Scientist: How does a small helical binder cover a site where hydrophobic side chains lie right beside charged and polar ones? The target is a Sel1 repeat family protein from Methanomassiliicoccales, and the minibinder has 65 residues.

The target sequence is MIYKDIDEMKARADEGVIDAMVQLGMSYLYGYGVEKDYVQAFIYLQDAAIRNDGEAQLHLGKMYENGWGIKKDPWTAYSLYRRSYKARAEGSRKALGNILDKLADEIQVTGHLTICDDFTITACCEKLREYIRMGRIIPFEDDDGSNFYISNQTRDVLLHECPFCGEGIIRIGKE

The starting binder is MEDKKYLKEFAKNIIKFIIRYYDLDPKDEKDVEKFLAILKKYFGSRSKKYKKVYEAAIKYFKKIN

Predicted starting complex, target first:
Amino acid sequence: MIYKDIDEMKARADEGVIDAMVQLGMSYLYGYGVEKDYVQAFIYLQDAAIRNDGEAQLHLGKMYENGWGIKKDPWTAYSLYRRSYKARAEGSRKALGNILDKLADEIQVTGHLTICDDFTITACCEKLREYIRMGRIIPFEDDDGSNFYISNQTRDVLLHECPFCGEGIIRIGKE
Amino acid sequence: MEDKKYLKEFAKNIIKFIIRYYDLDPKDEKDVEKFLAILKKYFGSRSKKYKKVYEAAIKYFKKIN
């Protein structure tokens, strides 16, 4: 899609044209023809991402991964990259693989399965850490706090304990 | 016609983003005023489309306070 200027992009985005939302959001994110504005970037990319646009999900994921306008949240970035990959967005496979490797490499195997509000995770065993690396077990923040889920192509199922060693989940909240 | 689910998800995400971006305490009265001013800045002169998101964000912000 080619737009004449930022004002045309805004007009089309306000009419609900998803591509205009994506291009406008990226323009604010990277400073293409406008001064960077991470709030505006988030607004338009979030709108398009909720509507399942894979490119929006990819770039919104980059905001969370790199801390652009928001505190780093690599597990939210992972979730967005997974959706982007399912939507077949260009670059999403590489982004998804890279974030999984980073996250799994930073998880220490301690004998305890813990998850903190700041996205700090320890694994109870090597096999659990490898299932996280594979994207088969996903940590996720929901309305009830941070939990682990078994993920497959069609659904995520709440994990009550490690399926390999039986270790319970220790949740560490902050005030 | 916008889905109620869409408005709820967008509103919750916008509230969370603004609070974190501006490092606001939703229990601090001055920060509540700042949040509302910021929300108005980004949505208050927007098209009819984002007016519903603005109203939903106000509603859900009150629920967490």
């Amino acid at each position: 899609m080619i737009y004449k200027d930022i004002d045309e992009m805004k007009a089309r985005a306000d009419e609900g044209v998803i591509d205009a939302m994506v291009q406008l959001g990226m323009s604010y994110l990277y400073g293409y023809g406008v001064e960077k504005d991470y709030v505006q970037a988030f607004i338009y990319l979030q709108d398009a991402a909720i509507r399942n646009d894979g490119e929006a999900q990819l770039h919104l994921g980059k905001m969370y991964e790199n801390g652009w306008g928001i505190k780093k949240d690599p597990w939210t970035a992972y979730s967005l990259y997974r959706r982007s990959y399912k939507a077949r967005a260009e670059g999403s496979r590489k982004a998804l693989g890279n974030i999984l490797d980073k996250l799994a490499d930073e998880i220490q195997v301690t004998g305890h399965l813990t998850i903190c509000d700041d996205f700090t995770i320890t694994a109870c065993c090597e096999k659990l850490r490898e299932y996280i690396r594979m994207g088969r077990i996903i940590p996720f923040e929901d309305d009830d706090g941070s939990n682990f889920y078994i993920s497959n192509q069609t659904r995520d199922v709440l994990l009550h304990e490690c399926p390999f060693c039986g270790e319970g989940i220790i949740r560490i909240g902050k005030e | 016609m916008e889905d109620k689910k869409y408005l709820k998800e967008f509103a919750k995400n916008i509230i969370k983003f603004i609070i974190r971006y501006y490092d606001l305490d939703p229990k601090d009265e001055k920060d509540v005023e700042k949040f509302l001013a910021i929300l108005k800045k980004y949505f208050g002169s927007r098209s009819k489309k984002y007016k519903k998101v603005y109203e939903a964000a106000i509603k859900y912000f009150k629920k967490i306070n």

Colleague: The site runs from the target's nonpolar Val39, Phe42 and Ile43 to its charged Asp47 and Arg51. Every structure and effect here comes from computational prediction, not measurement.

Scientist: The first trial changes the binder's phenylalanine 10 to leucine and arginine 20 to tyrosine, both in helix 1. What happens?

Colleague: The pair outperforms the start in silico and becomes the current lead. Leu10 keeps the packing against target Gln46, Asp47 and Ile50 but no longer reaches Ile43. Tyr20 gives up arginine's salt bridge to target Asp73, stays on Ile70 and adds Lys71. Because the swaps come together, neither can take the credit.

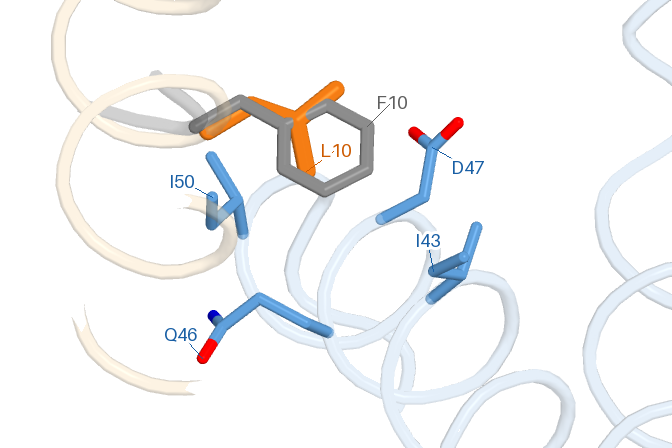
Phenylalanine 10 to leucine, with the old side chain gray, the new one orange, and target Ile43, Gln46, Asp47 and Ile50 blue. Only one of the repeated predictions is pictured each time, with dashes for its possible hydrogen bonds; a bond that most other predictions lack is treated as absent in the text.

Scientist: What about asparagine 13 to alanine with arginine 46 to phenylalanine?

Colleague: The prediction is level, and swaps that only match the current lead are not kept. In helix 1, Ala13 meets target Phe42 and Gln46 as asparagine does. In the loop, Phe46 removes a positive charge near target Lys10 and rests against Tyr44.

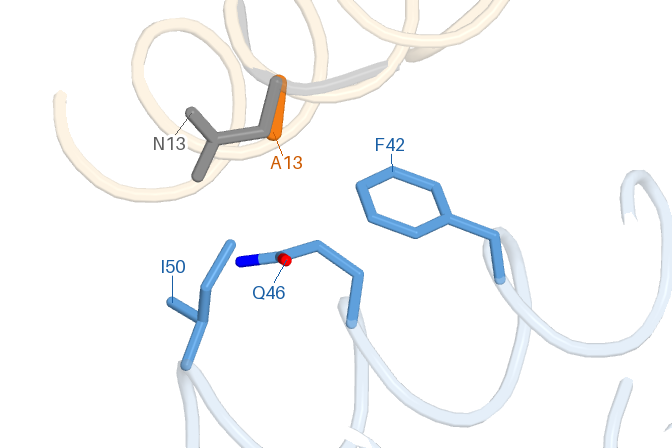
Asparagine 13 to alanine, beside target Phe42, Gln46 and Ile50.

Scientist: And phenylalanine 17 to tryptophan?

Colleague: That brings a large predicted loss. From helix 1, Phe17 nestles among target Tyr38, Val39, Phe42, Gly69 and Ile70. Tryptophan cannot be placed reliably, so it is only an inference that its larger ring fits this mostly nonpolar patch poorly.

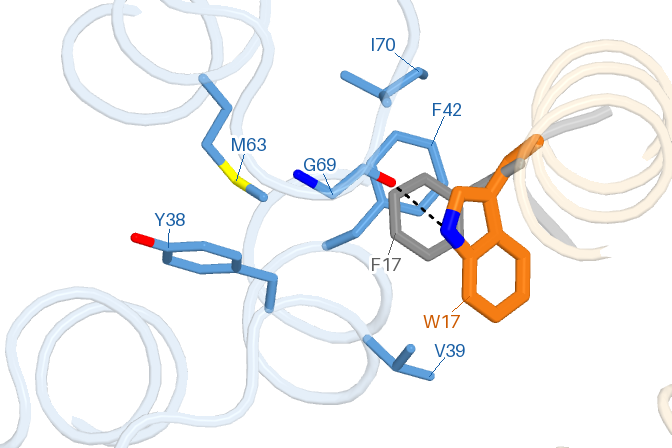
Phenylalanine 17 to tryptophan, among target Tyr38, Val39, Phe42 and Ile70.

Scientist: How does lysine 49 to phenylalanine fare?

Colleague: It is computed to be neutral. Lys49, in helix 3, forms a salt bridge with target Asp47 but also sits near the positive Arg51. Phenylalanine finds no lasting contact, so perhaps an attraction and a repulsion disappear together.

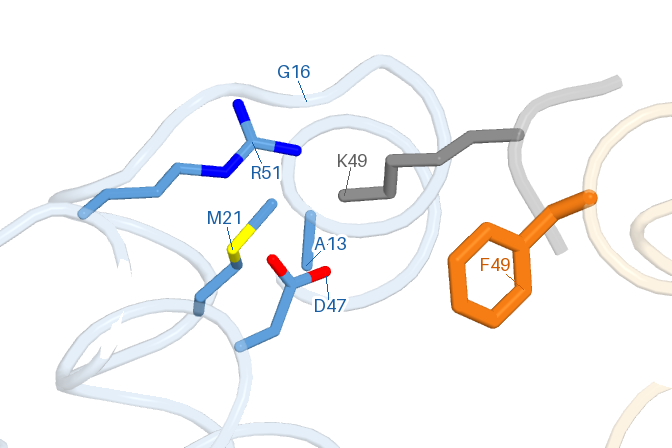
Lysine 49 to phenylalanine, near target Ala13, Asp47 and Arg51.

Scientist: What does tyrosine 21 to arginine do?

Colleague: It underperforms in silico. Tyr21, in helix 1, covers target Tyr38, Val39 and Gly69, while arginine retains only Gly69. The binder's Phe17 also loses Tyr38 and Gly69, suggesting that the tyrosine ring both covers nonpolar surface and supports its neighbour.

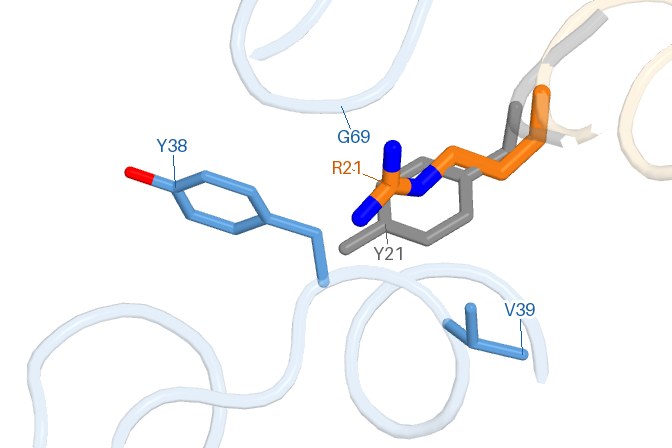
Tyrosine 21 to arginine, beside target Tyr38, Val39 and Gly69.

Scientist: And phenylalanine 17 to histidine?

Colleague: The swap is computed to be strongly unfavorable. Histidine still touches target Val39, Phe42 and Ile70 but loses Tyr38 and Gly69. A smaller, more polar ring probably fills the patch less well and costs more to take out of water.

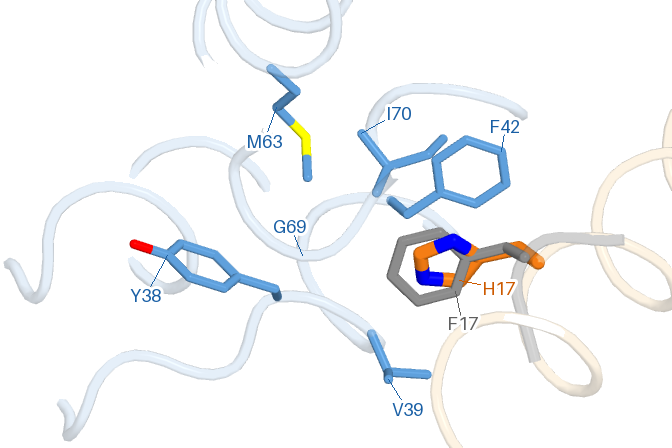
Phenylalanine 17 to histidine, among target Tyr38, Val39, Phe42, Gly69 and Ile70.

Scientist: What comes of valine 32 to phenylalanine with serine 47 to glutamate?

Colleague: There is little predicted change. Position 32, in helix 2, has no stable hold on the target with either residue. In the loop, Glu47 loses serine's contact with target Asp14, while binder Arg46 gains a salt bridge to that aspartate, possibly compensating.

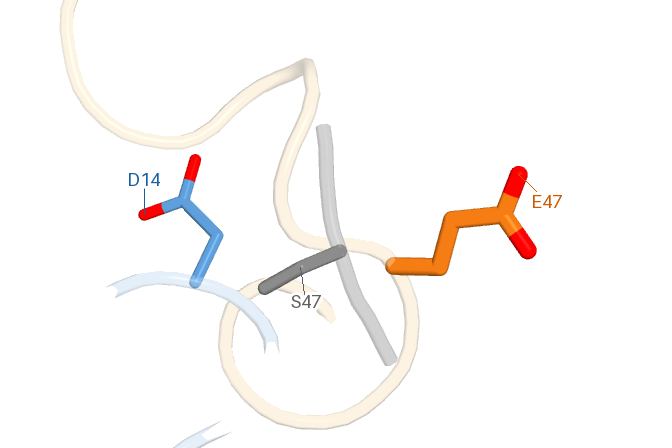
Serine 47 to glutamate, near target Asp14.

Scientist: How about tyrosine 42 to leucine?

Colleague: It ties with the current lead in silico. From helix 2, leucine keeps target Val39 and Ile43 and drops Gln40, so the hydrophobic part of the contact survives without a ring.

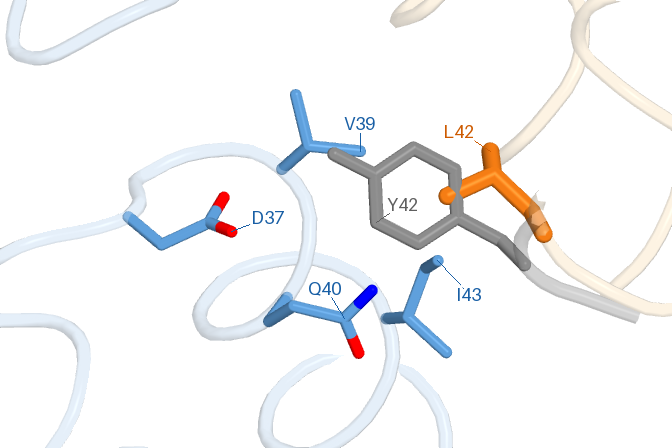
Tyrosine 42 to leucine, beside target Val39, Gln40 and Ile43.

Scientist: And leucine 10 to phenylalanine together with tyrosine 50 to phenylalanine?

Colleague: The computed result is about the same. Phe10 touches target Asp47 and Ile50 but not Gln46. In helix 3, Phe50 lacks the hydroxyl that hydrogen bonds to target Asp47, and it also leaves Asp14 and Tyr44. The contacts don't explain why this costs so little.

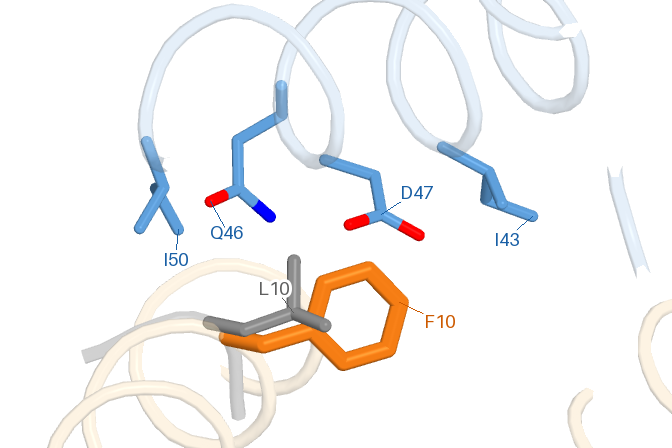
Leucine 10 to phenylalanine, near target Ile43, Gln46, Asp47 and Ile50.

Scientist: What about phenylalanine 43 to leucine?

Colleague: It gives a predicted gain and joins Leu10 and Tyr20 in the current lead. Either side chain reaches from helix 2 to target Ile43, but binder Phe17 now also meets target Met63. The smaller leucine may let the binder settle more snugly.

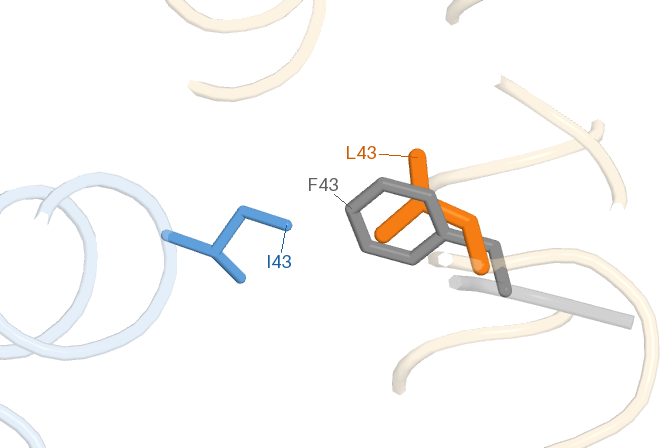
Phenylalanine 43 to leucine, beside target Ile43.

Scientist: What happens with lysine 8 to arginine?

Colleague: The prediction hardly moves. This helix 1 position keeps its positive charge, and neither side chain consistently engages the target.

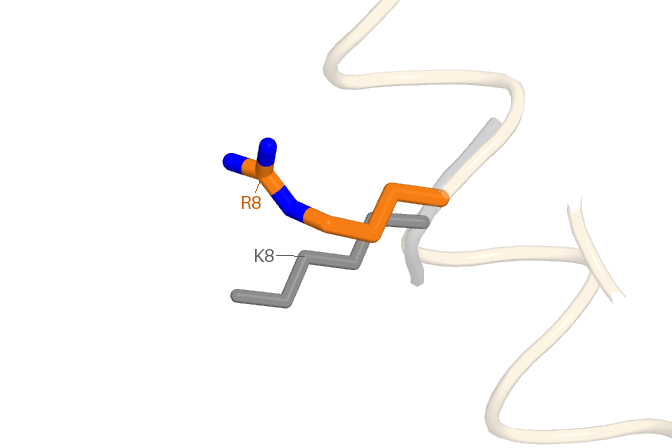
Lysine 8 to arginine, with no target residue close enough to draw.

Scientist: And serine 45 to histidine?

Colleague: That is neutral in silico. Neither residue finds a regular partner on the target from this loop position.

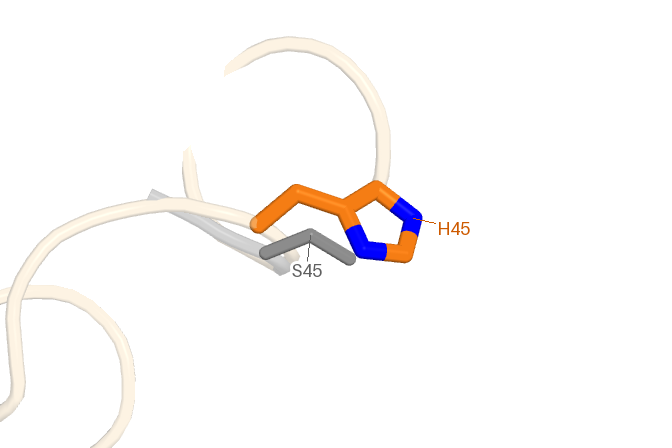
Serine 45 to histidine, with no target residue nearby.

Scientist: How do glutamate 9 to lysine and tyrosine 42 to alanine fare together?

Colleague: They yield neither a predicted gain nor a loss. Lys9, in helix 1, still lies against target Ile50, though its charge is near the positive Arg83. Ala42 only grazes target Val39, Gln40 and Ile43. A new hydrogen bond from binder Asn13 to target Gln46 may offset some cost.

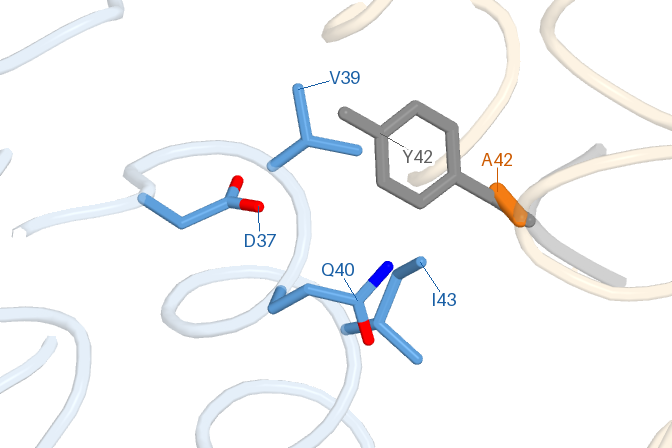
Tyrosine 42 to alanine, near target Val39, Gln40 and Ile43.

Scientist: What does lysine 48 to aspartate do?

Colleague: It matches the current lead in silico. The charge reverses, but this helix 3 position has no persistent target contact before or after.

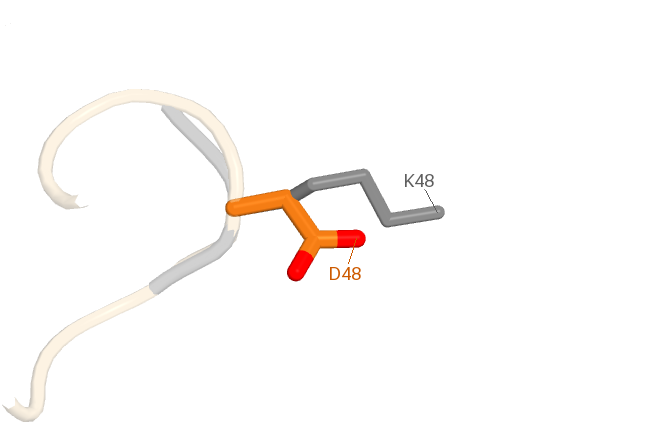
Lysine 48 to aspartate, with no target residue in drawing range.

Scientist: And tyrosine 42 to alanine with serine 45 to histidine?

Colleague: The pair is computed to be neutral. Alanine gives up most of tyrosine's packing on target Val39, Gln40 and Ile43, His45 stays unengaged, and binder Phe17 loses target Met63. A large side chain at 42 looks dispensable.

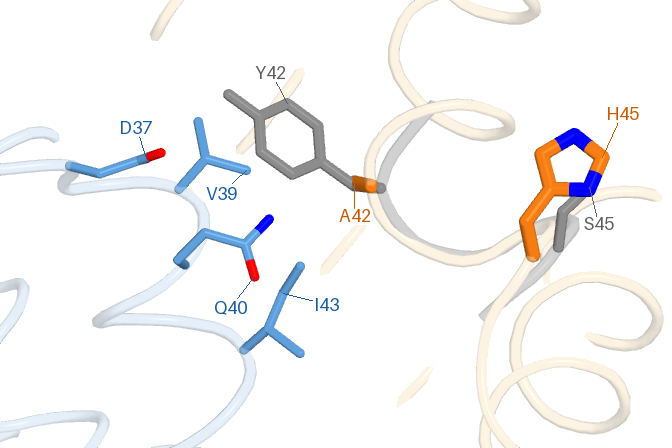
Tyrosine 42 to alanine and serine 45 to histidine, with target Val39, Gln40 and Ile43.

Scientist: How about phenylalanine 17 to asparagine?

Colleague: This underperforms in silico. Asparagine keeps target Phe42 and Ile70 and hydrogen bonds to the Gly69 backbone, but loses Tyr38, Val39 and Met63. Taken with tryptophan and histidine, it suggests that the patch prefers both phenylalanine's size and its nonpolar character.

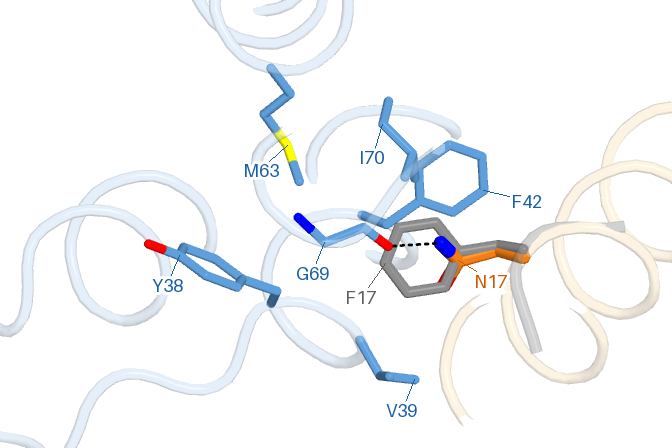
Phenylalanine 17 to asparagine, among target Phe42, Met63, Gly69 and Ile70.

Scientist: What comes of tyrosine 20 to serine?

Colleague: The predicted outcome is essentially unchanged. Serine gives up the ring's contacts with target Gly69, Ile70 and Lys71, while binder Tyr42 gains a hydrogen bond to target Asp37. Either Tyr20 adds little, or the new bond compensates.

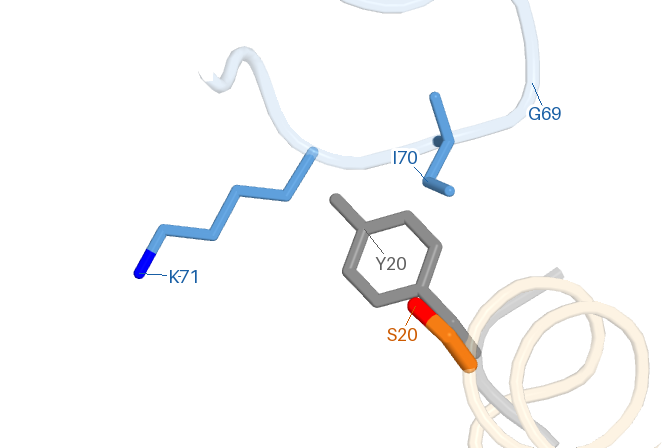
Tyrosine 20 to serine, near target Gly69, Ile70 and Lys71.

Scientist: And tyrosine 42 to alanine with lysine 49 to isoleucine?

Colleague: They come out even in silico. Ala42 trades side-chain packing for a backbone hydrogen bond with target Gln40. Ile49 merely brushes target Asp47, losing lysine's salt bridge there and its hydrogen bond to the Ala13 backbone. Binder Arg46 now pairs with Asp47, perhaps standing in.

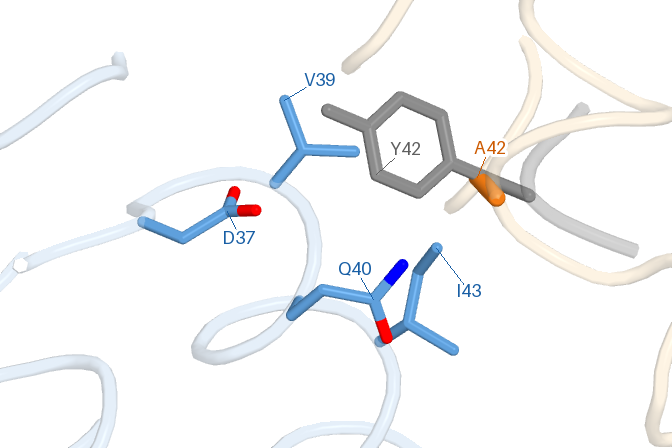
Tyrosine 42 to alanine, beside target Asp37, Val39, Gln40 and Ile43.

Scientist: What about leucine 10 to isoleucine?

Colleague: No real difference is predicted. Isoleucine stays on target Gln46 and Asp47, leaves Ile50 and adds a backbone hydrogen bond with Gln46. Binder Asn13 also bonds to Gln46, while binder Tyr6 loses its hydrogen bonds to target Asp47 and Arg51, so the changes may cancel.

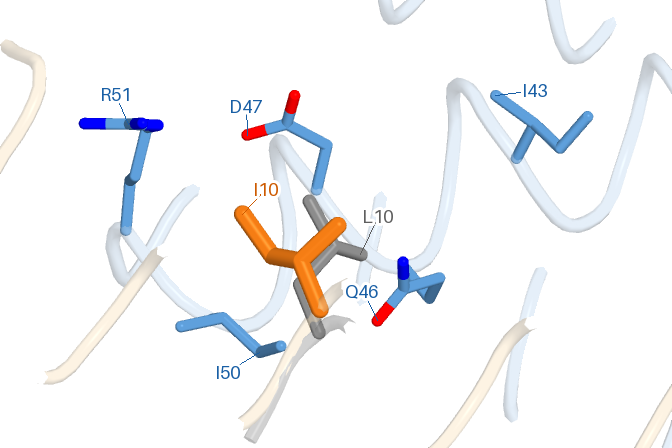
Leucine 10 to isoleucine, near target Gln46, Asp47, Ile50 and Arg51.

Scientist: Which design is best overall?

Colleague: The one carrying phenylalanine 10 to leucine, arginine 20 to tyrosine and phenylalanine 43 to leucine. It far outperforms the start in silico, and its interface is predicted with confidence.

Its sequence is MEDKKYLKELAKNIIKFIIYYYDLDPKDEKDVEKFLAILKKYLGSRSKKYKKVYEAAIKYFKKIN

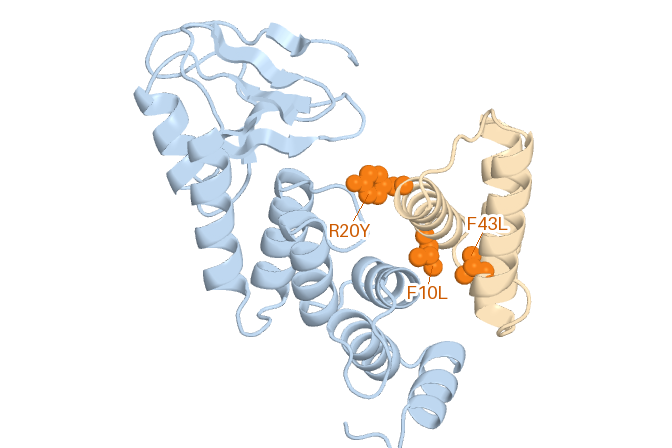
The whole final complex, with the target pale blue, the binder pale orange, and binder Leu10, Tyr20 and Leu43 as orange spheres.

Scientist: So what does this target want from a binder?

Colleague: The predictions favor an aromatic pair on helix 1, Phe17 and Tyr21, over the target's patch around Tyr38, Val39 and Gly69. They argue against a larger ring or a polar side chain at 17, and against arginine at 21. At binder position 43, facing target Ile43, they favor leucine over phenylalanine, the only gain traced to a single swap.

Leu10 and Tyr20 are favored as a pair, though isoleucine at 10 or serine at 20 does about as well. Binder positions 42 and 49 touch the target yet tolerate quite different side chains, and the swaps at 8, 45 and 48 are neutral. Polar contacts around target Asp47 come and go with little computed effect, so the predictions favor preserving the fit of Phe17 and Tyr21 first, with leucine at 43.